Designing a minibinder against Sutterella protein impA

The target, impA: MDCLAIAEVEMTASCGFPSPAMDYRVDELDVASYFVREPAATYIVTARGDSMIEAGILDGDKLFVDRSLEPRNGDIVLAFFDGSFTVKRLVLKNGRPELHPENSSGKYSVLRPDPESLSIEGVVVSCGRTFRR

The starting binder, 91 residues: MSREERIEEFKKLLEMPPEEMMKKYKEMREKRKKEDGLSEEEAEAEIKAAELAVRKGNPDLLRLAIAIELLGEDDDVEIIEFYGVFKKNLQ

Predicted structure:
Amino acid sequence: MDCLAIAEVEMTASCGFPSPAMDYRVDELDVASYFVREPAATYIVTARGDSMIEAGILDGDKLFVDRSLEPRNGDIVLAFFDGSFTVKRLVLKNGRPELHPENSSGKYSVLRPDPESLSIEGVVVSCGRTFRR
Amino acid sequence: MSREERIEEFKKLLEMPPEEMMKKYKEMREKRKKEDGLSEEEAEAEIKAAELAVRKGNPDLLRLAIAIELLGEDDDVEIIEFYGVFKKNLQ
């Protein structure tokens, strides 16, 4: 029945009351399905470094990576390239992939791999961070 | 491990049969229990999740979990945690 073990993740909803229009039809929210659409194809990695800090991904964040999705222009992806795993923004130019960091510090450069040397291992669909231990 | 060795190891995993992957993964869990303080309960849960992924015809999740654990400590991904699906059926 279960195809993959996914760690329990503490999630917090935004603070605030729904508008009066929202109060009329507030159905249940399945927190796991809100963040993970395809659990059978999703796993969690822990981010390291700050190459994607401007996308809101911080060192230590849990990233939910969905392998069932076809990568599209603008997706954040987990990829294996040149012997290393990396998390970057996928940019497709004329059908050719580029991997873009999102950090203005100048520490990271755009990667322009030959397509045969790049393995996209899934799309990062959500990011989790806990504030209580 | 050199860059070239890492690329070669990744390619080997792409070709590895599911039964061999399960054997390798179980060995990795035993090493983690012995050296890294992974509890017996955690190791068992991870092995069950891996067995389920293979049984459902999705061995690529297991291959990736192995690859990241062996090869993922370098740049933007340092640690992989292979987690089970949180479903009502895990009750």
């Amino acid at each position: 029945m279960d195809c993959l073990a996914i760690a329990e993740v503490e999630m917090t909803a935004s603070c605030g009351f729904p508008s009066p229009a929202m109060d009329y039809r507030v159905d249940e929210l399945d927190v796991a399905s809100y963040f993970v659409r395809e659990p059978a194809a999703t796993y969690i990695v822990t981010a390291r470094g700050d190459s994607m800090i401007e996308a809101g991904i911080l060192d230590g964040d849990k990233l939910f990576v969905d392998r069932s999705l076809e990568p599209r222009n603008g997706d954040i992806v987990l990829a294996f390239f040149d012997g290393s795993f990396t998390v970057k923004r996928l940019v497709l130019k004329n059908g050719r992939p580029e991997l873009h960091p999102e950090n203005s510090s100048g520490k990271y450069s755009v990667l322009r791999p030959d397509p045969e040397s790049l393995s996209i291992e899934g799309v990062v669909v959500s990011c989790g961070r806990t504030f209580r231990r | 491990m050199s860059r070239e060795e890492r690329i070669e190891e990744f390619k080997k995993l792409l070709e590895m049969p599911p039964e061999e992957m399960m054997k390798k993964y179980k060995e990795m869990r035993e090493k983690r229990k012995k050296e890294d303080g992974l509890s017996e309960e955690e190791a068992e849960a991870e092995i069950k999740a891996a067995e389920l992924a293979v049984r459902k015809g999705n061995p690529d999740l297991l291959r990736l979990a192995i690859a990241i654990e062996l090869l993922g400590e370098d740049d933007d991904v340092e640690i992989i945690e292979f987690y089970g699906v949180f479903k009502k059926n895990l009750q």

The site centres on the target's strands, where Tyr43, Val45, Leu78, Phe80 and Phe85 form a hydrophobic surface, accompanied by the target's charged Arg48, Lys62, Arg67, Asp82, Lys88 and Glu121. The binder meets it mainly with helices 1 and 4, a loop and a strand. All structures and outcomes here are computed, not measured.

Each trial makes replacements in the incumbent, the best design so far. Residues below belong to the binder unless marked as the target's.

1. Problem: Ala45 and Ala49, in helix 3, make no steady contact with the target. Does A45K+A49E improve the fit? Solution: No, predicted binding is about unchanged, and the starting design stays. Neither new side chain engages the target. The pose shifts, and the hydrogen bonds gained and lost around the strand may cancel out.

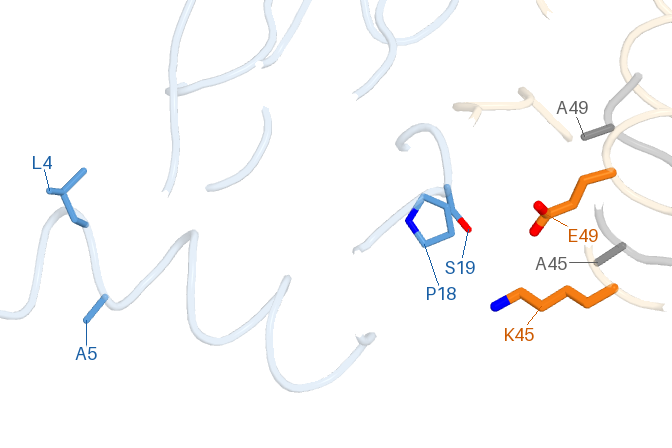
A45K+A49E near target Leu4, Ala5, Pro18 and Ser19, with old side chains gray, new ones orange and target residues blue. The close-ups each come from a single predicted structure, whose polar contacts are dashed; the text follows the consensus of the predictions, so the two can differ.

2. Problem: Ala53, like Ala45, sits in helix 3 without a lasting target contact. Is A45G+A53G an improvement or a regression? Solution: A large predicted regression, with no reliable pose. Glycine favors flexibility, so two of them may weaken a helix that supports the binding face.

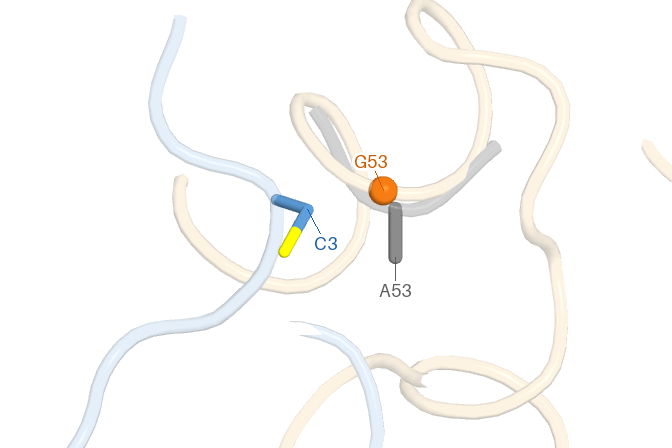
A53G overlaid on the incumbent's pose, near target Cys3.

3. Problem: Arg3 in helix 1 and Glu81 in the strand form salt bridges with target Asp82 and Lys62, respectively. Ala67 and Ile68 in helix 4 rest on target Phe85. With R3Q+A67R+I68M+E81L, is binding tightened or loosened? Solution: Loosened, the prediction suggests, and placement becomes uncertain. Removing the bridging charges or crowding target Phe85 could be responsible.

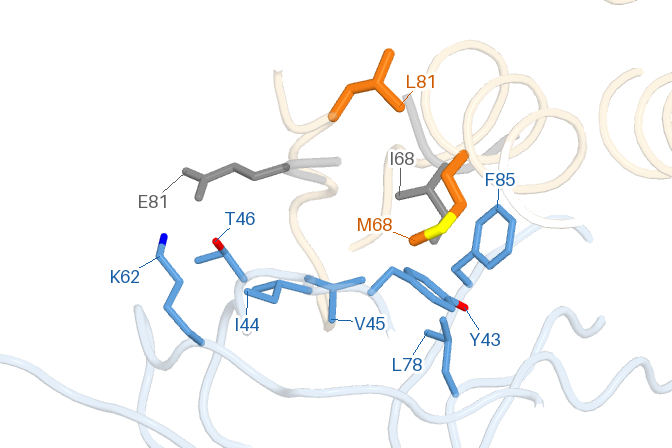
I68M+E81L with target Tyr43, Val45, Lys62 and Phe85.

4. Problem: Arg55, in helix 3, has no steady partner on the target. Would R55K help or hurt? Solution: Neither, really, as modelled, so it is not kept. Lysine also finds no partner and preserves the charge, which probably explains the tie.

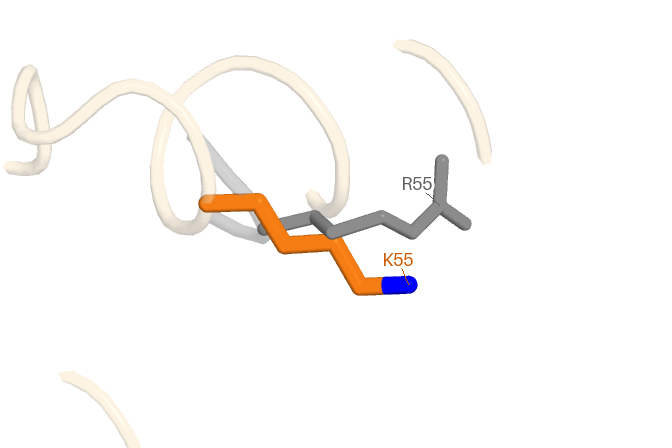
R55K, with no target residue near enough to draw.

5. Problem: Arg3 pairs with target Asp82, and Asp60 in helix 4 with target Arg67. Loop residue Asp75 hydrogen-bonds to target Ser84, while Tyr83 in helix 5 lies against target Ala7 and Ile44. Does R3K+D60E+D75S+Y83F improve complementarity? Solution: Yes, predicted binding improves, and this becomes the incumbent. Both salt bridges survive, and the longer Glu60 also leans on target Arg67. Ser75 hydrogen-bonds to target Arg48 and the backbone of target Phe85, while Phe83 settles against target Val36, Pro39 and Thr42. A closer loop and a nonpolar setting for the ring may both contribute, but no single replacement can be credited.

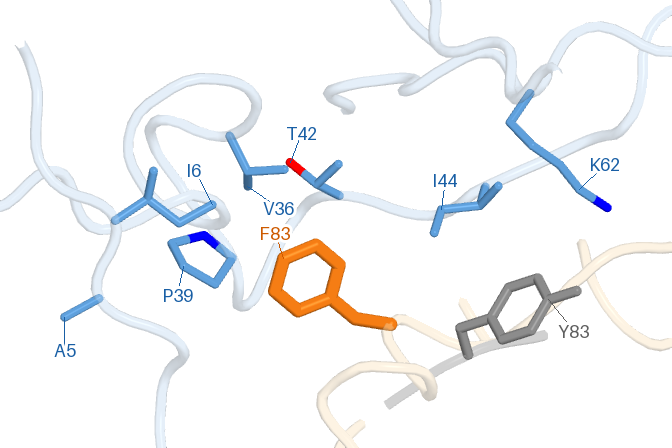
Y83F with target Val36, Pro39, Thr42 and Ile44.

6. Problem: Lys3 pairs with target Asp82, Ile68 meets target Phe85, and Phe86 in helix 5 grazes target Val36, Ile44 and Phe64. Loop residue Asp76 makes backbone links, a hydrogen bond to target Thr86 and a salt bridge to target Lys88. Is K3H+I68F+D76Y+F86Y an improvement or a regression? Solution: A severe computed regression, without a dependable pose. Disrupting the Asp76 network is a plausible cause, though it is not tested alone.

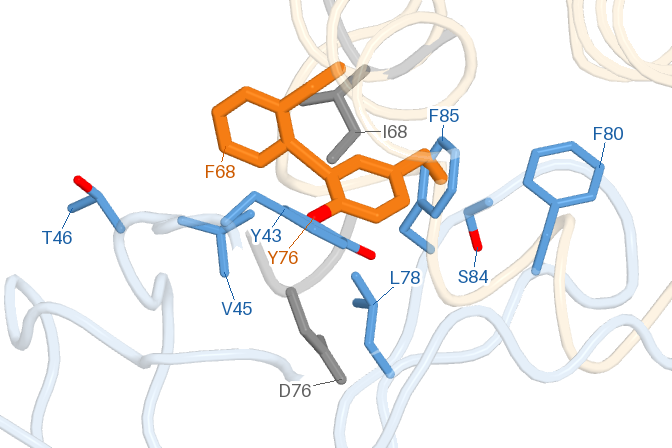
I68F+D76Y overlaid on the incumbent's pose, with target Val45, Leu78, Phe80 and Phe85.

7. Problem: Leu64 in helix 4 nestles against target Tyr43, Phe85 and Glu121, and Lys88 in helix 5 brushes target Met1. With L64G+K88F, is binding tightened or loosened? Solution: Greatly loosened, by prediction, and no convincing pose emerges. Glycine probably leaves a central gap and softens the helix, although Phe88 may share the blame.

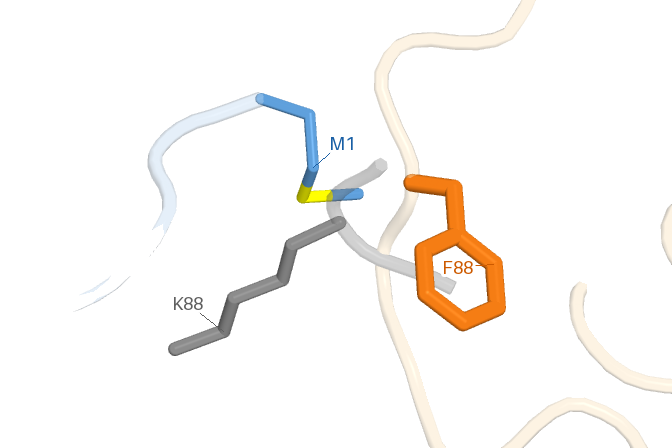
K88F overlaid on the incumbent's pose, beside target Met1.

8. Problem: Leu64 adjoins target Tyr43, Phe85 and Glu121, while Phe83 covers target Val36, Pro39 and Thr42. Would L64E+F83I help or hurt? Solution: Hurt, and badly, in the prediction, with the binder's position unresolved. Glutamate may be repelled by target Glu121, and isoleucine may not cover the ring's patch.

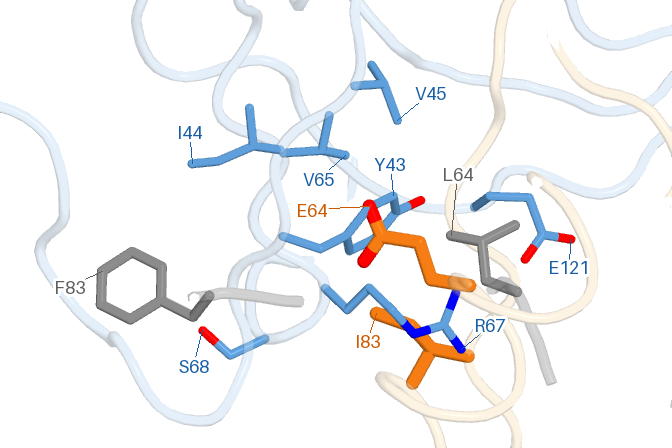
L64E+F83I overlaid on the incumbent's pose, with target Tyr43, Ile44, Arg67 and Glu121.

9. Problem: Ser75 ties the loop to target Arg48 and Phe85. Does S75Y improve the fit? Solution: No, predicted binding worsens sharply. Tyr75 lies against target Ser84 instead, Asp76 loses its backbone bond to target Phe85, and Glu81 its salt bridge to target Lys62. The ring seems too bulky to let the loop sit close.

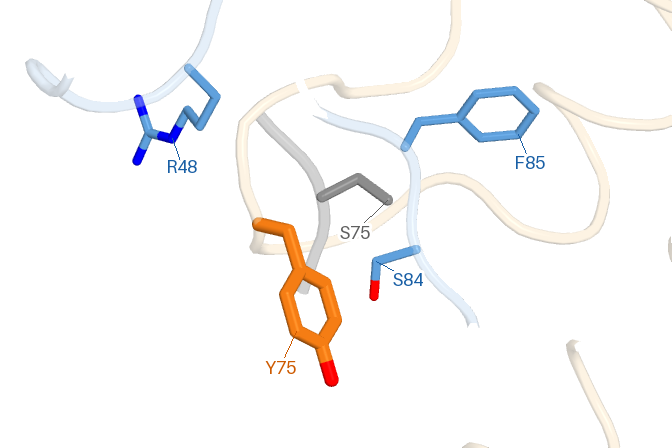
S75Y with target Arg48, Ser84 and Phe85.

10. Problem: Glu60 pairs with target Arg67, and strand residue Ile79 shares a backbone bond with target Thr46. In helix 5, Phe83 covers the patch around target Val36, and Lys87 skims target Met1. Is E60R+I79V+F83G+K87R an improvement or a regression? Solution: A predicted regression. Arg60 brings a like charge beside target Arg67, Val79 lacks the backbone bond, and Gly83 and Arg87 hold no steady contact. Repulsion and lost packing probably add up.

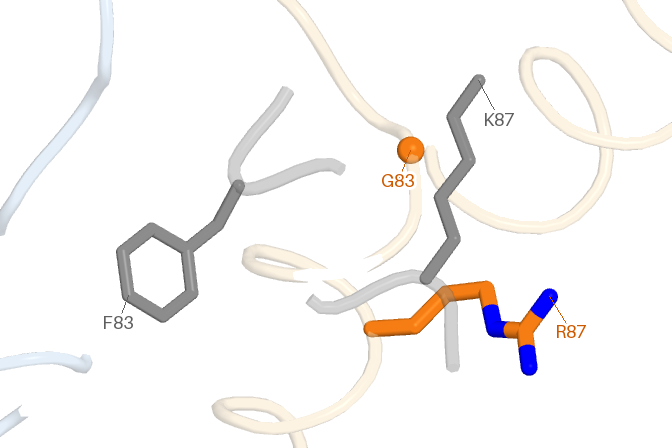
F83G+K87R with the incumbent overlaid on the new pose and no target residue in drawing range.

11. Problem: Ala67 sets its methyl group against target Phe85. With A67I, is binding tightened or loosened? Solution: Loosened, as modelled. Ile67 still meets that ring, but Phe10 no longer does, and Glu60 and Asp76 lose some packing. The branched side chain appears to crowd a spot better suited to alanine.

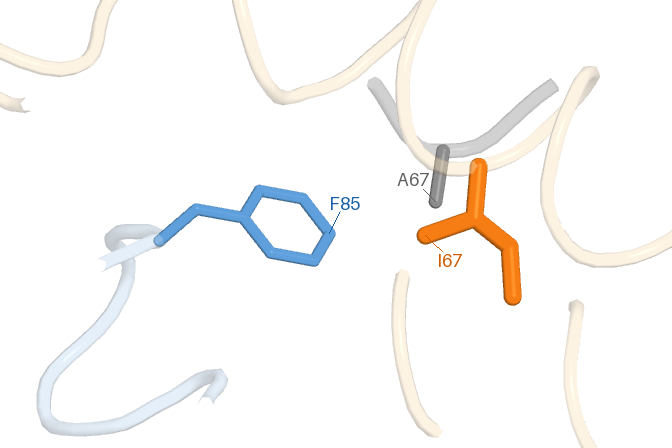
A67I beside target Phe85.

12. Problem: In helix 1, Arg6 hydrogen-bonds to the backbone of target Gly83, and Phe10 contacts target Phe80, Phe85 and Ser119. Loop residue Glu73 grazes target Ser84, and strand residue Ile80 meets target Tyr43. Would R6Q+F10M+E73P+I80A help or hurt? Solution: Hurt considerably, by prediction. Gln6 lacks the hydrogen bond, Met10 keeps only the two rings, and Pro73 and Ala80 make glancing contact. Ser75 also loses its bond to target Arg48. The damage may be cumulative.

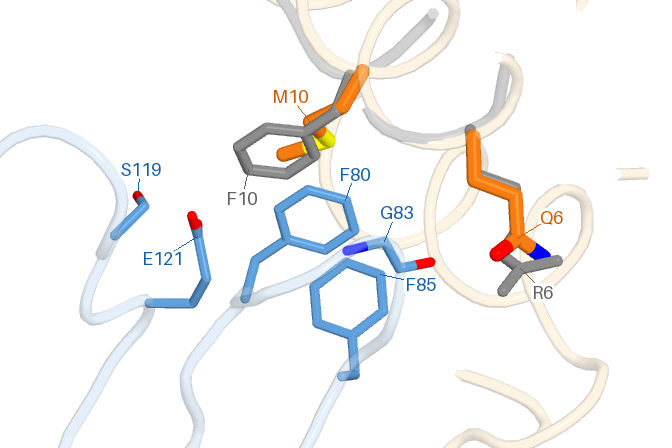
R6Q+F10M with target Phe80, Gly83, Phe85 and Ser119.

13. Problem: Leu14 in helix 1 has no steady target contact, and loop residue Asn58 hydrogen-bonds to the backbone of target Ala40. Does L14K+N58H improve complementarity? Solution: Yes, computed binding improves, and both replacements carry forward. Lys14 reaches target Ser119 with a hydrogen bond, while His58 rests against target Ala40 instead of bonding to it. Either the new polar link or the ring's packing could supply the gain.

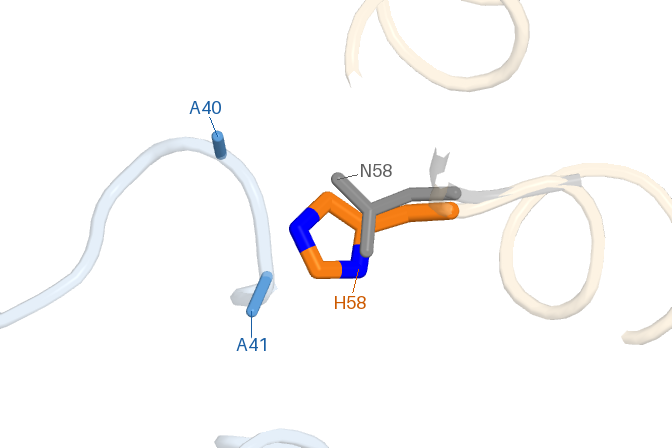
N58H with target Ala40 and Ala41.

14. Problem: Phe10 lies against target Phe80, Phe85 and Ser119. Is F10Y an improvement or a regression? Solution: A predicted improvement, and the new incumbent. Tyr10 retains those contacts and adds a hydrogen bond to target Glu121. The hydroxyl likely pays off because this aromatic patch borders a carboxylate, even though Leu64 loses touch with target Phe85.

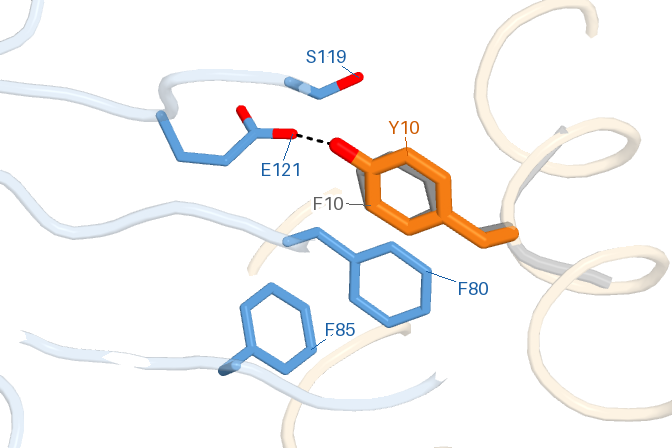
F10Y with target Phe80, Phe85, Ser119 and Glu121.

15. Problem: Leu61 in helix 4 spans target Ala41, Tyr43 and Arg67. With L61V, is binding tightened or loosened? Solution: Loosened, by the look of the prediction. Val61 reaches only target Tyr43, and Leu64 parts from target Arg67. Valine seems too short to fill this space.

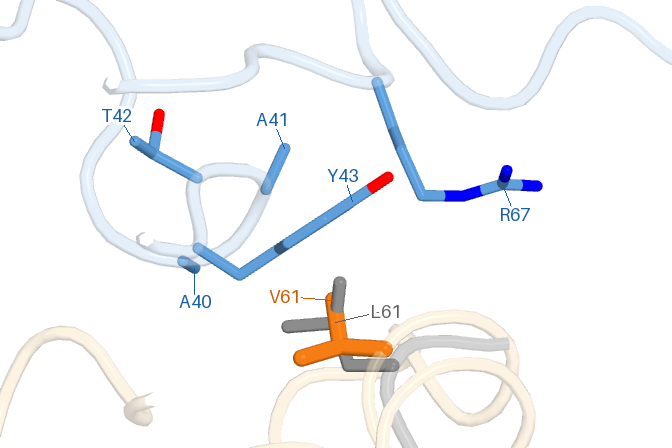
L61V with target Ala41, Tyr43 and Arg67.

16. Problem: Ile79 now only brushes target Ile44, Val45 and Thr46, and Lys88 has no stable contact. Would I79F+K88L help or hurt? Solution: Hurt greatly, as computed. Phe79 makes a backbone bond with target Thr46, Gly72 gains a bond to target Arg48, and Leu88 stays unengaged, while Phe83 leaves target Ile44. These contacts do not explain so large a loss.

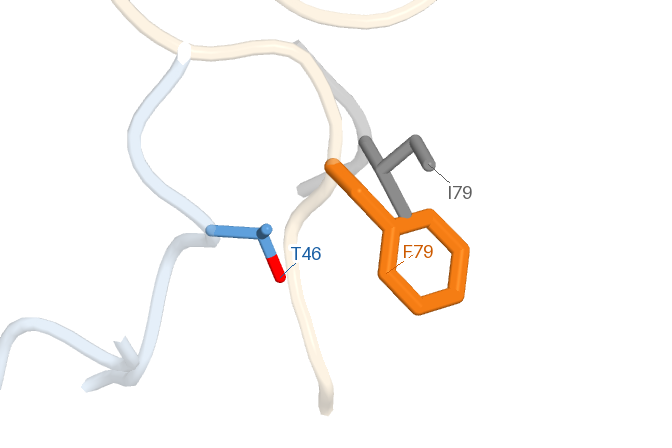
I79F beside target Thr46.

17. Problem: Leu64 contacts target Tyr43, Arg67 and Glu121, and Ile80 contacts target Tyr43 and Val45. Does L64T+I80A improve the fit? Solution: No, predicted binding is essentially unchanged, so the incumbent stays. Thr64 remains against target Tyr43 and hydrogen-bonds to target Arg67 and Glu121. Ala80 meets target Ile44 and Val45, with a backbone bond to the former. New hydrogen bonds may offset the lost hydrophobic bulk.

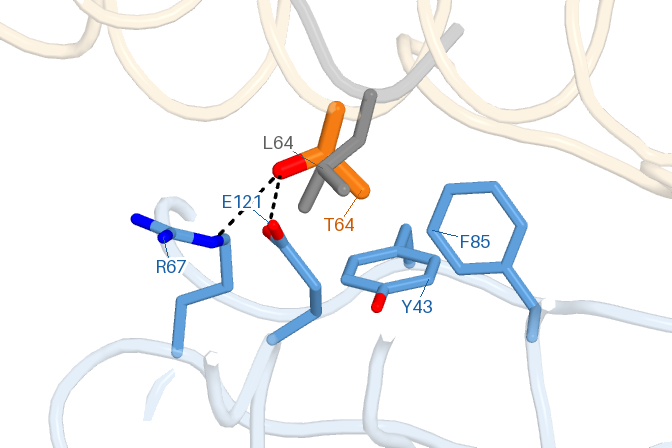
L64T with target Tyr43, Arg67, Phe85 and Glu121.

18. Problem: Strand residue Val77 sits among target Val45, Leu78 and Phe85. Leu71 in helix 4 skims target Gly83 and Phe85, while loop residues Asp74 and Gln91 graze target Ser84 and Asp2, respectively. Is L71D+D74S+V77W+Q91R an improvement or a regression? Solution: A large predicted regression. The pose shifts, Asp71 and Trp77 hydrogen-bond to target Ser84, and Ser74 and Arg91 find no steady partner. His58 also leaves target Ala40 and Ala41. Tryptophan may be too large for valine's hydrophobic seat, though its effect is not isolated.

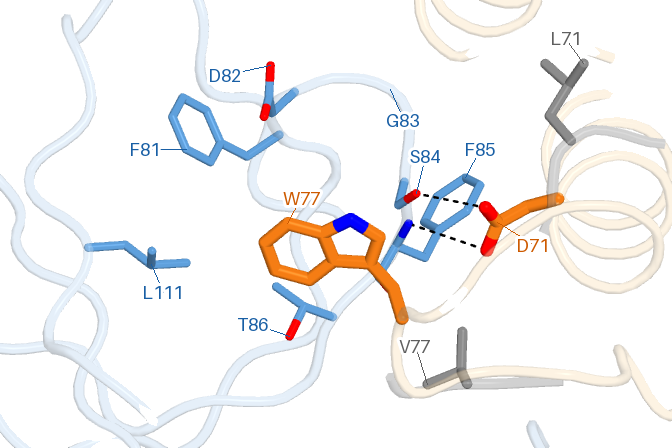
L71D+V77W with the incumbent overlaid on the new pose, near target Gly83, Ser84, Phe85 and Thr86.

The best design overall comes from trial 14. It carries R3K+F10Y+L14K+N58H+D60E+D75S+Y83F, has a confidently modelled interface and is predicted to bind far better than the start.

Its sequence: MSKEERIEEYKKLKEMPPEEMMKKYKEMREKRKKEDGLSEEEAEAEIKAAELAVRKGHPELLRLAIAIELLGEDSDVEIIEFFGVFKKNLQ

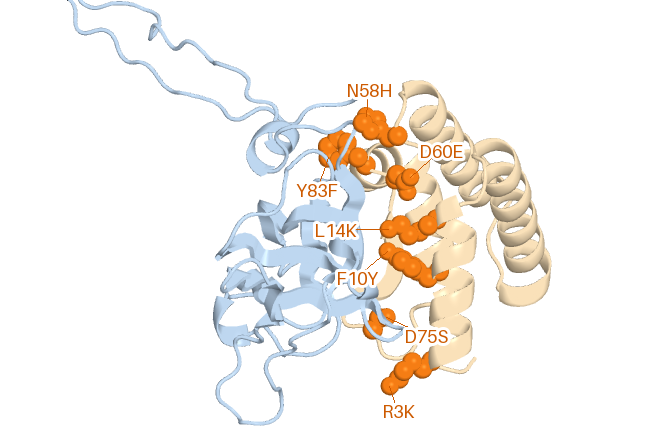
The final complex, with the target pale blue, the binder pale orange and side chains that differ from the start as orange spheres.

The predictions favor a closely fitted hydrophobic centre over target Tyr43, Val45, Phe80 and Phe85. Single replacements give the clearest evidence: tyrosine at binder position 10 for packing plus a hydrogen bond, leucine's reach at 61, and a small side chain at 67. Ile68 and Val77 complete this centre. Leucine suits position 64, although threonine is tolerated there together with alanine at 80.

Around the centre, the predictions favor a small polar residue at 75 and, on evidence from combined replacements, aspartate at 76, a positive charge at 3, a negative one at 60 and phenylalanine at 83. Arg6 and Lys14 supply hydrogen bonds, His58 adds packing, and Glu78 and Glu81 pair with the target's strand while bridging to target Arg48 and Lys62.

Designs are predicted to fare worse with bulk at 67 or 75 or a shorter side chain at 61. Less certainly, it pays to avoid glycine in the helices, large rings at 76 or 77, and new like charges beside target Arg67 or Glu121.